# Editing an antibody Fv against a DUF427 domain-containing protein

The target was a DUF427 domain-containing protein from Pseudomonadota: MTGPSITITPNPHRIRVMLGGTIVAETTRALTLREGAMPPVLYIPREDAEMDLFARTAHRTHCPHKGDASYFSLTAGGVERANAVWSYETPFPAVAAIKDHLAFYPGKVDAIEEFED

The starting Fv had a heavy chain (HC) and a light chain (LC), each numbered sequentially: VH: DVQLQESGPSLVKPSQTLSLTCSVTGDSVSDDGWSWIRKFPGNRLEYMGYVNHDGYIYYNPSLKSRISITRDTSKNQYYLDLNSVTTEDTATYYCANSGLEYWGQGTLVTVSA VL: DIVLTQSPATLSVTPGNSVSLSCRASQSILDDLHWYQQKSHESPRLLIKAASELESGIPSRFSGSGSGTDFTLSINSVETEDFGMYFCQQSKNNPMTFGGGTKLEIK

A model of the two together, with the target as the first chain:
Amino acid sequence: MTGPSITITPNPHRIRVMLGGTIVAETTRALTLREGAMPPVLYIPREDAEMDLFARTAHRTHCPHKGDASYFSLTAGGVERANAVWSYETPFPAVAAIKDHLAFYPGKVDAIEEFED
Amino acid sequence: DVQLQESGPSLVKPSQTLSLTCSVTGDSVSDDGWSWIRKFPGNRLEYMGYVNHDGYIYYNPSLKSRISITRDTSKNQYYLDLNSVTTEDTATYYCANSGLEYWGQGTLVTVSA
Amino acid sequence: DIVLTQSPATLSVTPGNSVSLSCRASQSILDDLHWYQQKSHESPRLLIKAASELESGIPSRFSGSGSGTDFTLSINSVETEDFGMYFCQQSKNNPMTFGGGTKLEIK
């Protein structure tokens, strides 16, 4: 019995992440990570994010399939969201494509918008 | 082999809290995400929510403040609490991993005065 | 919420014949559509993930196709063990939602 496979593919759409009326990230180079039948997770390159709004924290988690995640809090438009963002800075080889990308908890941002541009 | 089994009461009175336990064997609760799904009379399925390996929790907005999903890694179990139930919460309740690959057998909970 | 509409509600078939079950989404869900079988008094069983990926241990007579809004589950040469309910489920957006089901029954 094999466990759920992980696939990582380029997302063809423009992705925009909003907090406090501010665009905190906007990219046409997002990656879509799929794991089983769960909602896909978008991974956004750091060069397409307003990194001055991100503050690294000491929080860490471990995924048995992806590795150790580092965390950032967001502050934008007078709104602060603790540990709203994770990133795999040393991912396992099977998911190396998401190295240093940013992923957002949907409940900790105002919107993650996906649209054709 | 991953196995899940629901346990809890089969009858709950309106306004009470429905509390269910899912016991997991063959995997550690800390190594996956874990979901609750229910099936109403008439075969309608509703995804209730999940807790992920990192502790992130999602609740279906239809259940808002009534639902709580928690886990106890030392017992290898996770739990559903649904507050203020009505007869419309009568359903078969399933636990499953977040990928919906492994399901428990289901437990019918009837909400009746 | 994304609505999944399954048709037909009931499909009667003689074993040995082939069938197709439809699932239509109210908006594009790309290929984030999964298929489940549920027999009487059993829990759902994952058959197809990501529109077309056959789950390990599922017979090859099952296949899935489609993308966007229109999806099909096909069963080639239906066997008596295949009778039961079939549900589609989308994972594109929370809340994840299920279709209303298609009952596959003996003709």
């Amino acid at each position: 019995m094999t466990g759920p496979s992980i696939t990582i593919t380029p997302n063809p759409h423009r992705i925009r992440v909003m907090l406090g009326g501010t665009i905190v990230a906007e990219t046409t180079r997002a990656l879509t990570l799929r794991e089983g039948a769960m909602p896909p997770v978008l991974y956004i390159p750091r060069e397409d994010a307003e990194m001055d709004l991100f503050a690294r924290t000491a929080h860490r988690t471990h995924c048995p399939h992806k590795g150790d995640a580092s965390y950032f809090s967001l502050t934008a438009g007078g709104v602060e969201r603790a540990n709203a963002v994770w990133s795999y800075e040393t991912p396992f080889p099977a998911v190396a494509a998401i190295k240093d990308h940013l992923a957002f908890y949907p409940g900790k941002v105002d919107a993650i918008e996906e649209f054709e541009d | 082999d991953v196995q899940l089994q629901e346990s809890g009461p089969s009858l709950v009175k309106p306004s009470q809290t429905l509390s269910l336990t899912c016991s997991v064997t063959g995997d550690s609760v800390s190594d996956d995400g874990w979901s609750w799904i229910r099936k109403f009379p008439g075969n309608r399925l509703e995804y209730m929510g999940y807790v992920n390996h990192d502790g992130y929790i999602y609740y279906n907005p239809s259940l808002k403040s009534r639902i709580s999903i928690t886990r106890d890694t030392s017992k290898n179990q996770y739990y559903l609490d649904l507050n203020s139930v009505t007869t419309e919460d009568t359903a078969t309740y399933y636990c499953a991993n977040s990928g919906l690959e492994y399901w428990g057998q289901g437990t019918l909970v009837t909400v009746s005065a | 919420d994304i609505v999944l509409t399954q048709s037909p509600a009931t499909l009667s078939v003689t074993p040995g014949n082939s069938v197709s079950l439809s699932c239509r989404a109210s908006q594009s869900i790309l290929d984030d559509l999964h298929w489940y079988q549920q027999k009487s008094h059993e829990s759902p069983r994952l058959l197809i993930k990501a529109a077309s990926e056959l789950e390990s241990g599922i017979p090859s007579r099952f296949s899935g196709s489609g993308s966007g809004t229109d999806f099909t589950l096909s069963i080639n040469s239906v066997e008596t063990e295949d009778f039961g309910m079939y549900f589609c489920q989308q994972s594109k957006n929370n809340p994840m939602t299920f279709g209303g089901g298609t009952k596959l029954e003996i003709k």

All structures and binding outcomes described here are computed predictions, and none was tested by experiment.

## Step 1: HC G99S/LC D31E

When HC G99S/LC D31E was introduced, the predicted complex was far tighter, and this design became the incumbent. In CDR-H3, G99 had only grazed target A37 and M38, whereas S99 rested against target P4 and formed a main-chain hydrogen bond with the A37 backbone. In CDR-L1, the salt bridge from D31 to target R34 disappeared, and E31 found no regular partner.

Elsewhere, LC L30 reached target H13, and LC S91 exchanged packing against target M38 for a hydrogen bond to its backbone. HC Y50 lost touch with M38, and HC H53 lost its bond to the target H62 backbone. A better seating of the target loop around A37 may explain the gain, but neither edit could be credited alone.

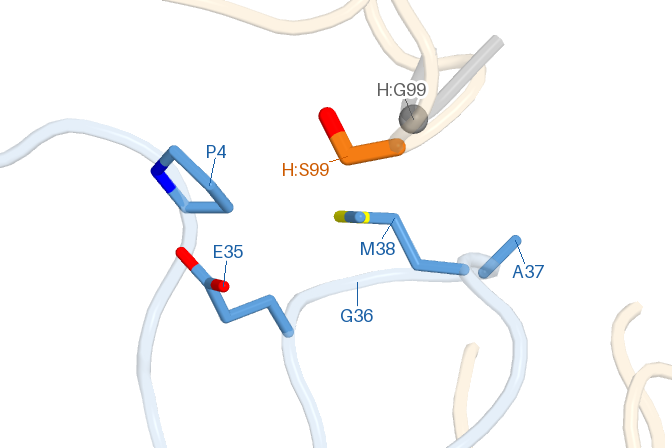
HC G99S beside target P4 and E35 to M38, with the old side chain in gray, the new one in orange and target residues in blue. The close-ups each come from a single predicted structure, whose polar contacts are dashed; the text goes by what most predictions agree on, which may be fewer bonds.

## Step 2: HC E101L

HC E101L was expected to weaken the complex greatly and was discarded. The CDR-H3 glutamate had lain against target P4, while leucine made no lasting contact. Although proline is nonpolar, a more hydrophobic neighbor did not suit it, perhaps because glutamate's reach or polarity helped position the loop.

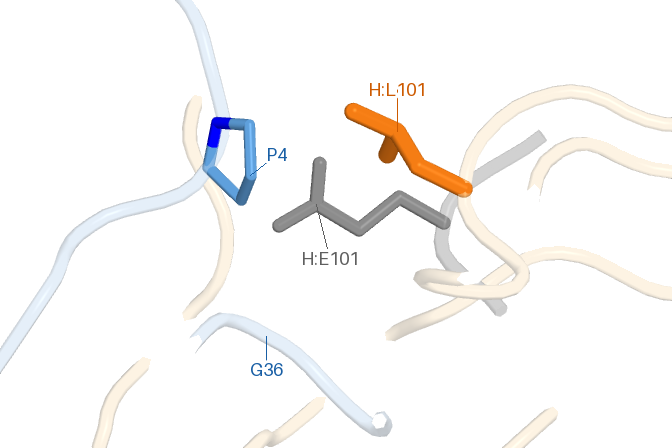
HC E101L with target P4 and G36.

## Step 3: LC P95H

The predicted outcome of LC P95H was improved engagement of the target, and the edit joined the incumbent. Neither residue at this CDR-L3 position touched the target consistently, so contacts did not explain the gain. Removing proline's backbone constraint may have let the loop settle differently.

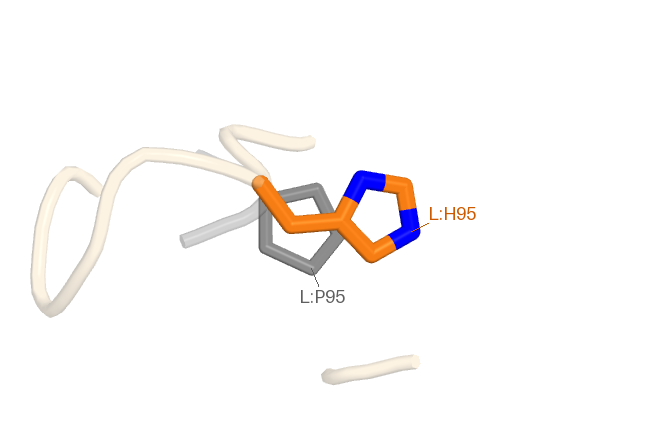
LC P95H, with no target residue near enough to be shown.

## Step 4: LC S91V

Predicted affinity for LC S91V was essentially unaltered, and the incumbent kept serine. Both CDR-L3 residues packed against target P39, but valine, lacking a hydroxyl, gave up the hydrogen bond to the M38 backbone. A salt bridge between LC E31 and target R34, present in the incumbent by then, also went. LC H34 gained a bond to the target A37 backbone, which may have compensated.

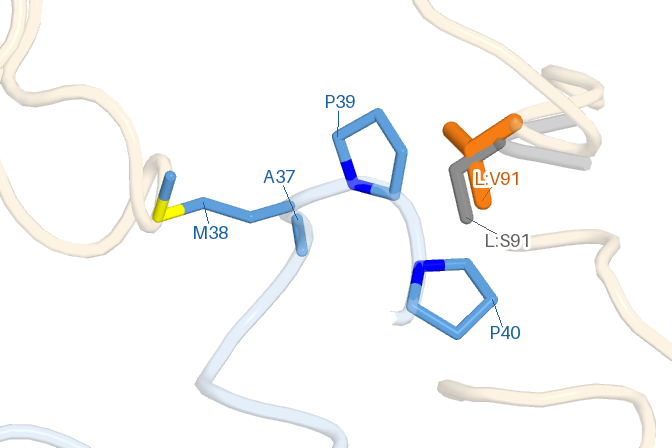
LC S91V with target A37, M38, P39 and P40.

## Step 5: LC H34F

With LC H34F introduced, the modelled complex was weaker, so histidine stayed. In CDR-L1, H34 had packed against target A37, and phenylalanine covered G36 as well. However, hydrogen bonds were lost from LC K49 to target S5 and from LC S91 to the target M38 backbone. The broader nonpolar contact apparently did not repay the disturbance to its polar neighbors.

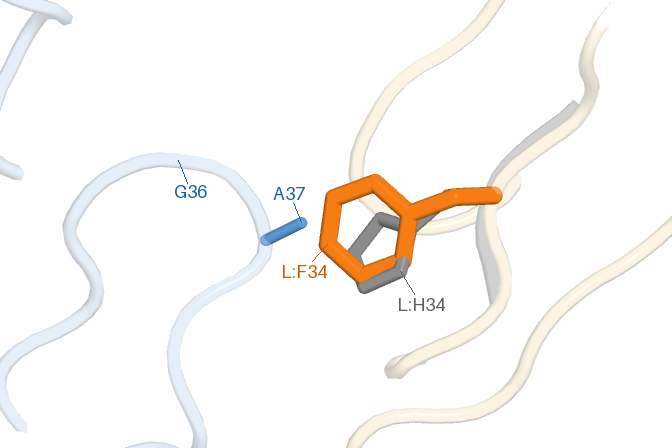
LC H34F with target G36 and A37.

## Step 6: LC K92H

LC K92H was expected to weaken the complex and was not kept. The CDR-L3 lysine had brushed target P40 and E114, while histidine brushed only P40, and the LC E31 salt bridge to target R34 was lost. A long, positive side chain probably suited this acidic edge of the target better than a shorter, mostly neutral ring.

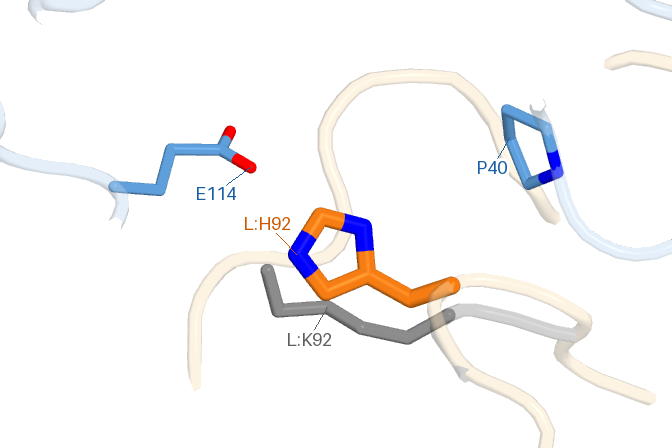
LC K92H with target P40 and E114.

## Step 7: LC N93F

The computed outcome of LC N93F was a loss of engagement, and the incumbent stood. Asparagine and phenylalanine at this CDR-L3 site both made only marginal contact with target P39. The contacts left the loss unexplained, though the large ring evidently found no new packing on the target.

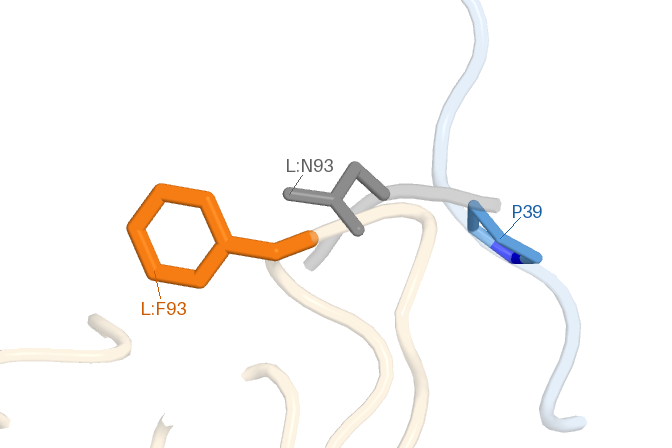
LC N93F with target P39.

## Step 8: LC D32N

Predicted affinity for LC D32N was improved, and the edit was carried forward. The CDR-L1 aspartate had formed a salt bridge with target R34. Asparagine, similar in shape but neutral, hydrogen-bonded to that arginine and preserved the packing against target P40. Nearby, LC S28 gained a hydrogen bond to target E116, and LC L30 packed against the same glutamate. Removing a negative charge may have let the loop approach the target's acidic C-terminal stretch while still holding R34.

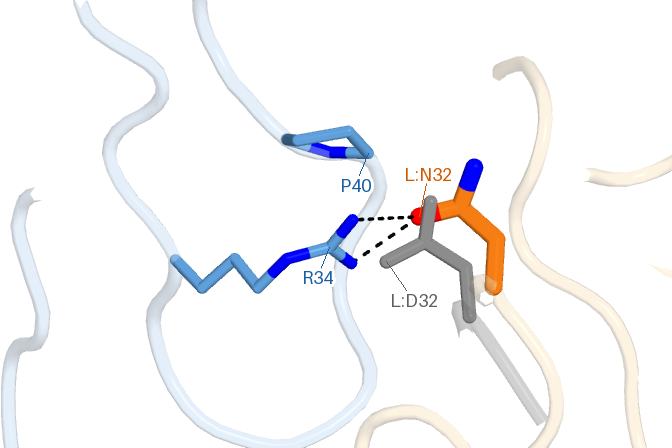
LC D32N with target R34 and P40.

## Step 9: LC A50Q/N94I

When LC A50Q/N94I was introduced, the predicted complex was weaker, and both edits were dropped. In CDR-L2, A50 had scarcely reached target R34, whereas glutamine packed against it and hydrogen-bonded to both R34 and the G36 backbone. In CDR-L3, position 94 skimmed target P39 before and after. The added contacts did not account for the loss. Desolvating the glutamine or placing isoleucine in the loop may have been costly, but the effects were not separated.

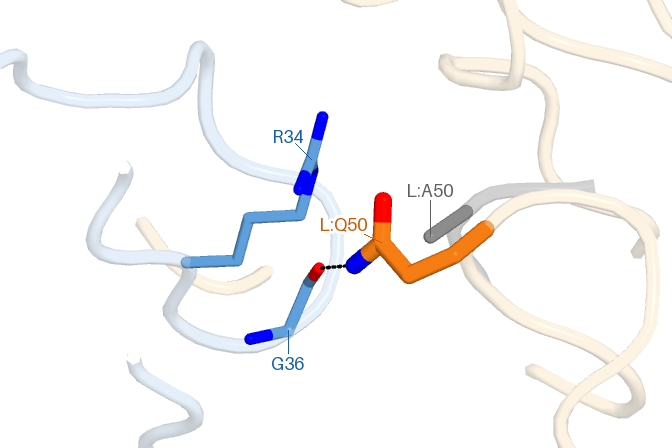
LC A50Q with target R34 and G36.

## Step 10: HC D27A

HC D27A was expected to leave the complex about as stable as before and was not adopted. The CDR-H1 aspartate had made glancing contact with target M1, and alanine made none that persisted. This peripheral contact appeared to contribute little.

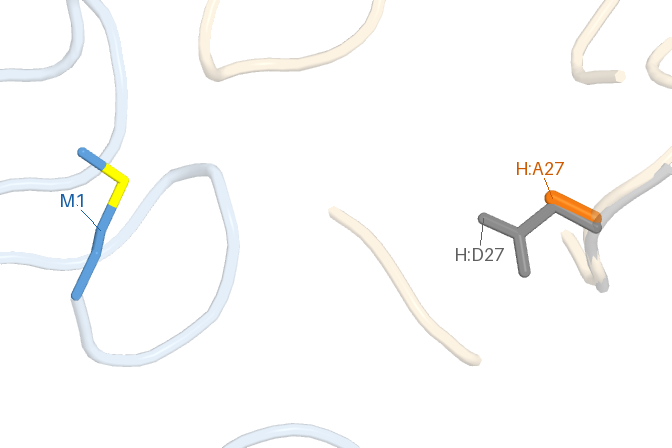
HC D27A with target M1.

## Step 11: HC D27N

For HC D27N, the predicted outcome was no appreciable change in engagement, and aspartate remained. Asparagine also lost the faint contact with target M1. Together with the alanine result, this suggested that neither the charge nor the polar group mattered much here.

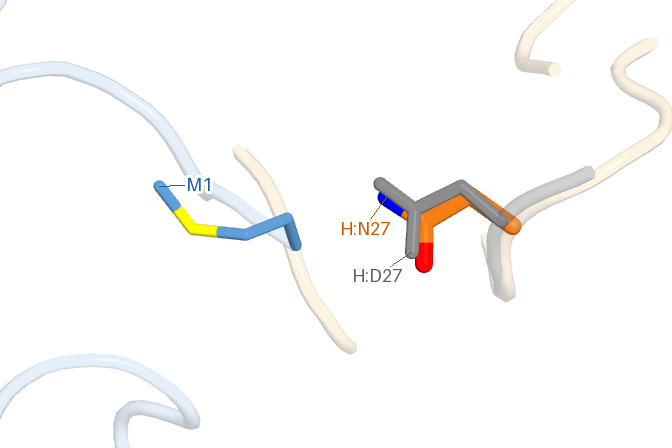
HC D27N with target M1.

## Step 12: HC Y56I

Computed affinity for HC Y56I was compromised, so tyrosine was retained. Its ring in CDR-H2 had packed against target Y105, which isoleucine hardly reached. HC D54 also lost its hydrogen bond and packing with Y105. The aromatic pairing probably both supplied contact surface and supported the neighboring polar interaction.

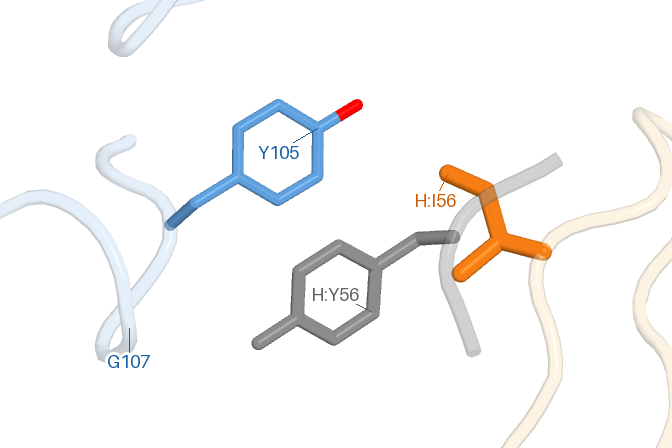
HC Y56I with target Y105 and G107.

## Step 13: HC S99G/Y102N

With HC S99G/Y102N introduced, the modelled complex was about as tight as before, and the incumbent stayed. In CDR-H3, glycine lost the packing against target P4 but kept the main-chain bond to A37. N102 lost the hydrogen bond that tyrosine had made to the target T2 backbone. The A37 bond therefore did not require serine in this background, a further reason not to assign the gain in step 1 to HC G99S alone.

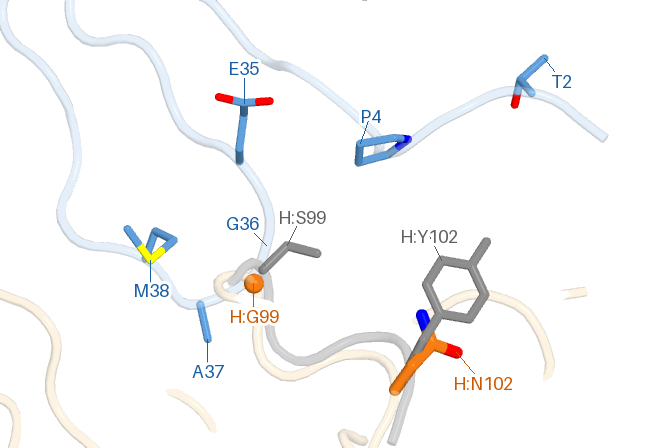
HC S99G/Y102N with target T2, P4 and E35 to M38.

## Step 14: HC D54Y/LC N32M

HC D54Y/LC N32M was expected to weaken the complex severely and was rejected. In CDR-H2, tyrosine kept contact with target T61, packed against H62 and bonded to its backbone, but abandoned aspartate's packing and hydrogen bond with target Y105. In CDR-L1, methionine lay against target R34 and P40 without asparagine's hydrogen bond. LC E53 gained a salt bridge to R34, while LC S28 and L30 lost target E116. Either edit, or both, may have disrupted polar pairings worth more than their replacements.

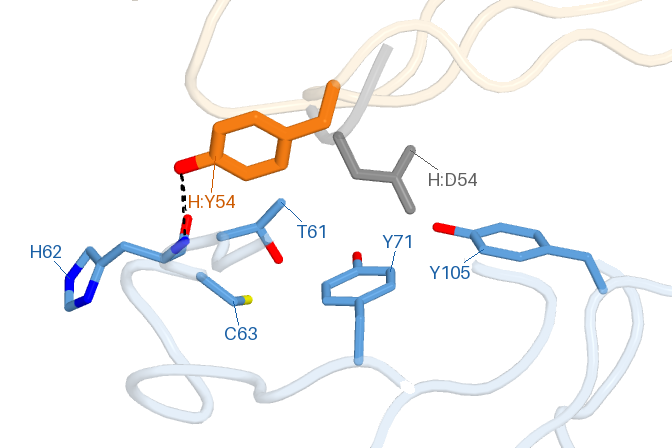
HC D54Y with target T61, H62, C63, Y71 and Y105.

## Step 15: LC Q89Y

The predicted outcome of LC Q89Y was a large loss of engagement, and glutamine was kept. Its hydrogen bond from CDR-L3 to the target A37 backbone gave way to simple packing. HC L100 lost its own contact with A37, LC S91 switched its hydrogen bond from the backbone of target M38 to that of A37, and LC S28 lost its bond to target E116. The bulky ring probably crowded the site where the two chains received the target loop.

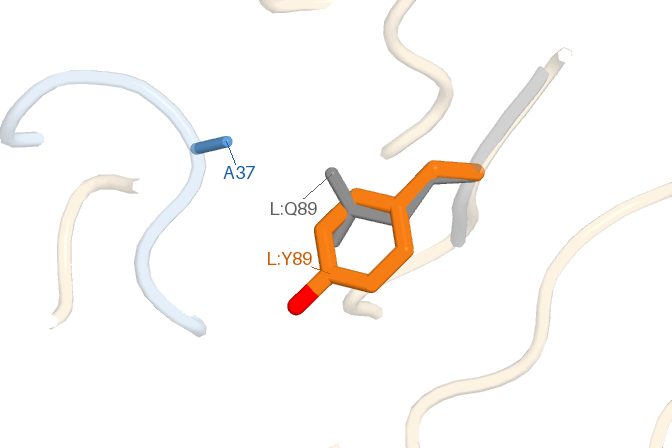
LC Q89Y with target A37.

## The final design: HC G99S with LC D31E/D32N/P95H

The best design was the incumbent from step 8, predicted to bind far better than the starting Fv through a confidently modelled interface.

Its sequence was: VH: DVQLQESGPSLVKPSQTLSLTCSVTGDSVSDDGWSWIRKFPGNRLEYMGYVNHDGYIYYNPSLKSRISITRDTSKNQYYLDLNSVTTEDTATYYCANSSLEYWGQGTLVTVSA VL: DIVLTQSPATLSVTPGNSVSLSCRASQSILENLHWYQQKSHESPRLLIKAASELESGIPSRFSGSGSGTDFTLSINSVETEDFGMYFCQQSKNNHMTFGGGTKLEIK

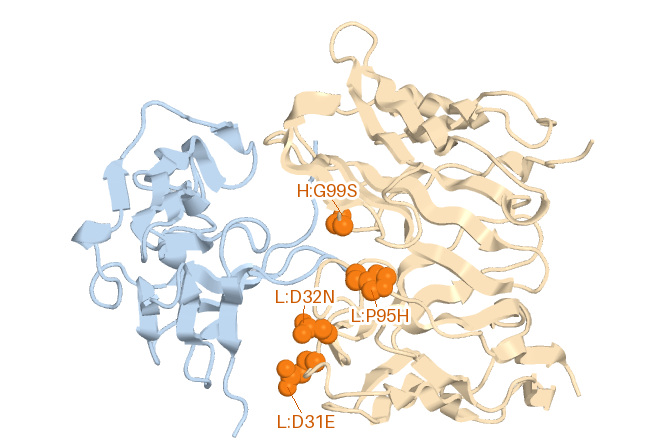
The whole final complex, with the target in pale blue, the binder in pale orange and side chains changed from the start as orange spheres.

## What the target wanted from a binder

The predictions favored a close, partly polar fit around the target loop from R34 to P40. LC Q89, LC S91 and the main chain of HC 99 bonded to its backbone, while HC S98, HC L100, LC H34 and LC M96 supplied packing. Glutamine was preferred to tyrosine at LC 89 and histidine to phenylalanine at LC 34, while LC 91 tolerated valine.

Around that center, the models favored a neutral amide at LC 32 facing target R34, with LC S28 and L30 against target E116. They also favored lysine at LC 92, which ended in a salt bridge with E116. On the heavy chain, they preferred an aromatic ring at 56, beside the hydrogen-bonding D54, against target Y105, and glutamate over leucine at 101, near target P4. Histidine outperformed proline at LC 95 without steady contact, and HC 27 was permissive.

The predictions argued against new bulky aromatics at LC 34, 89 and 93, and against the pairs LC A50Q/N94I and HC D54Y/LC N32M. Added local contact was a poor guide to predicted affinity, especially when neighboring hydrogen bonds were lost in exchange.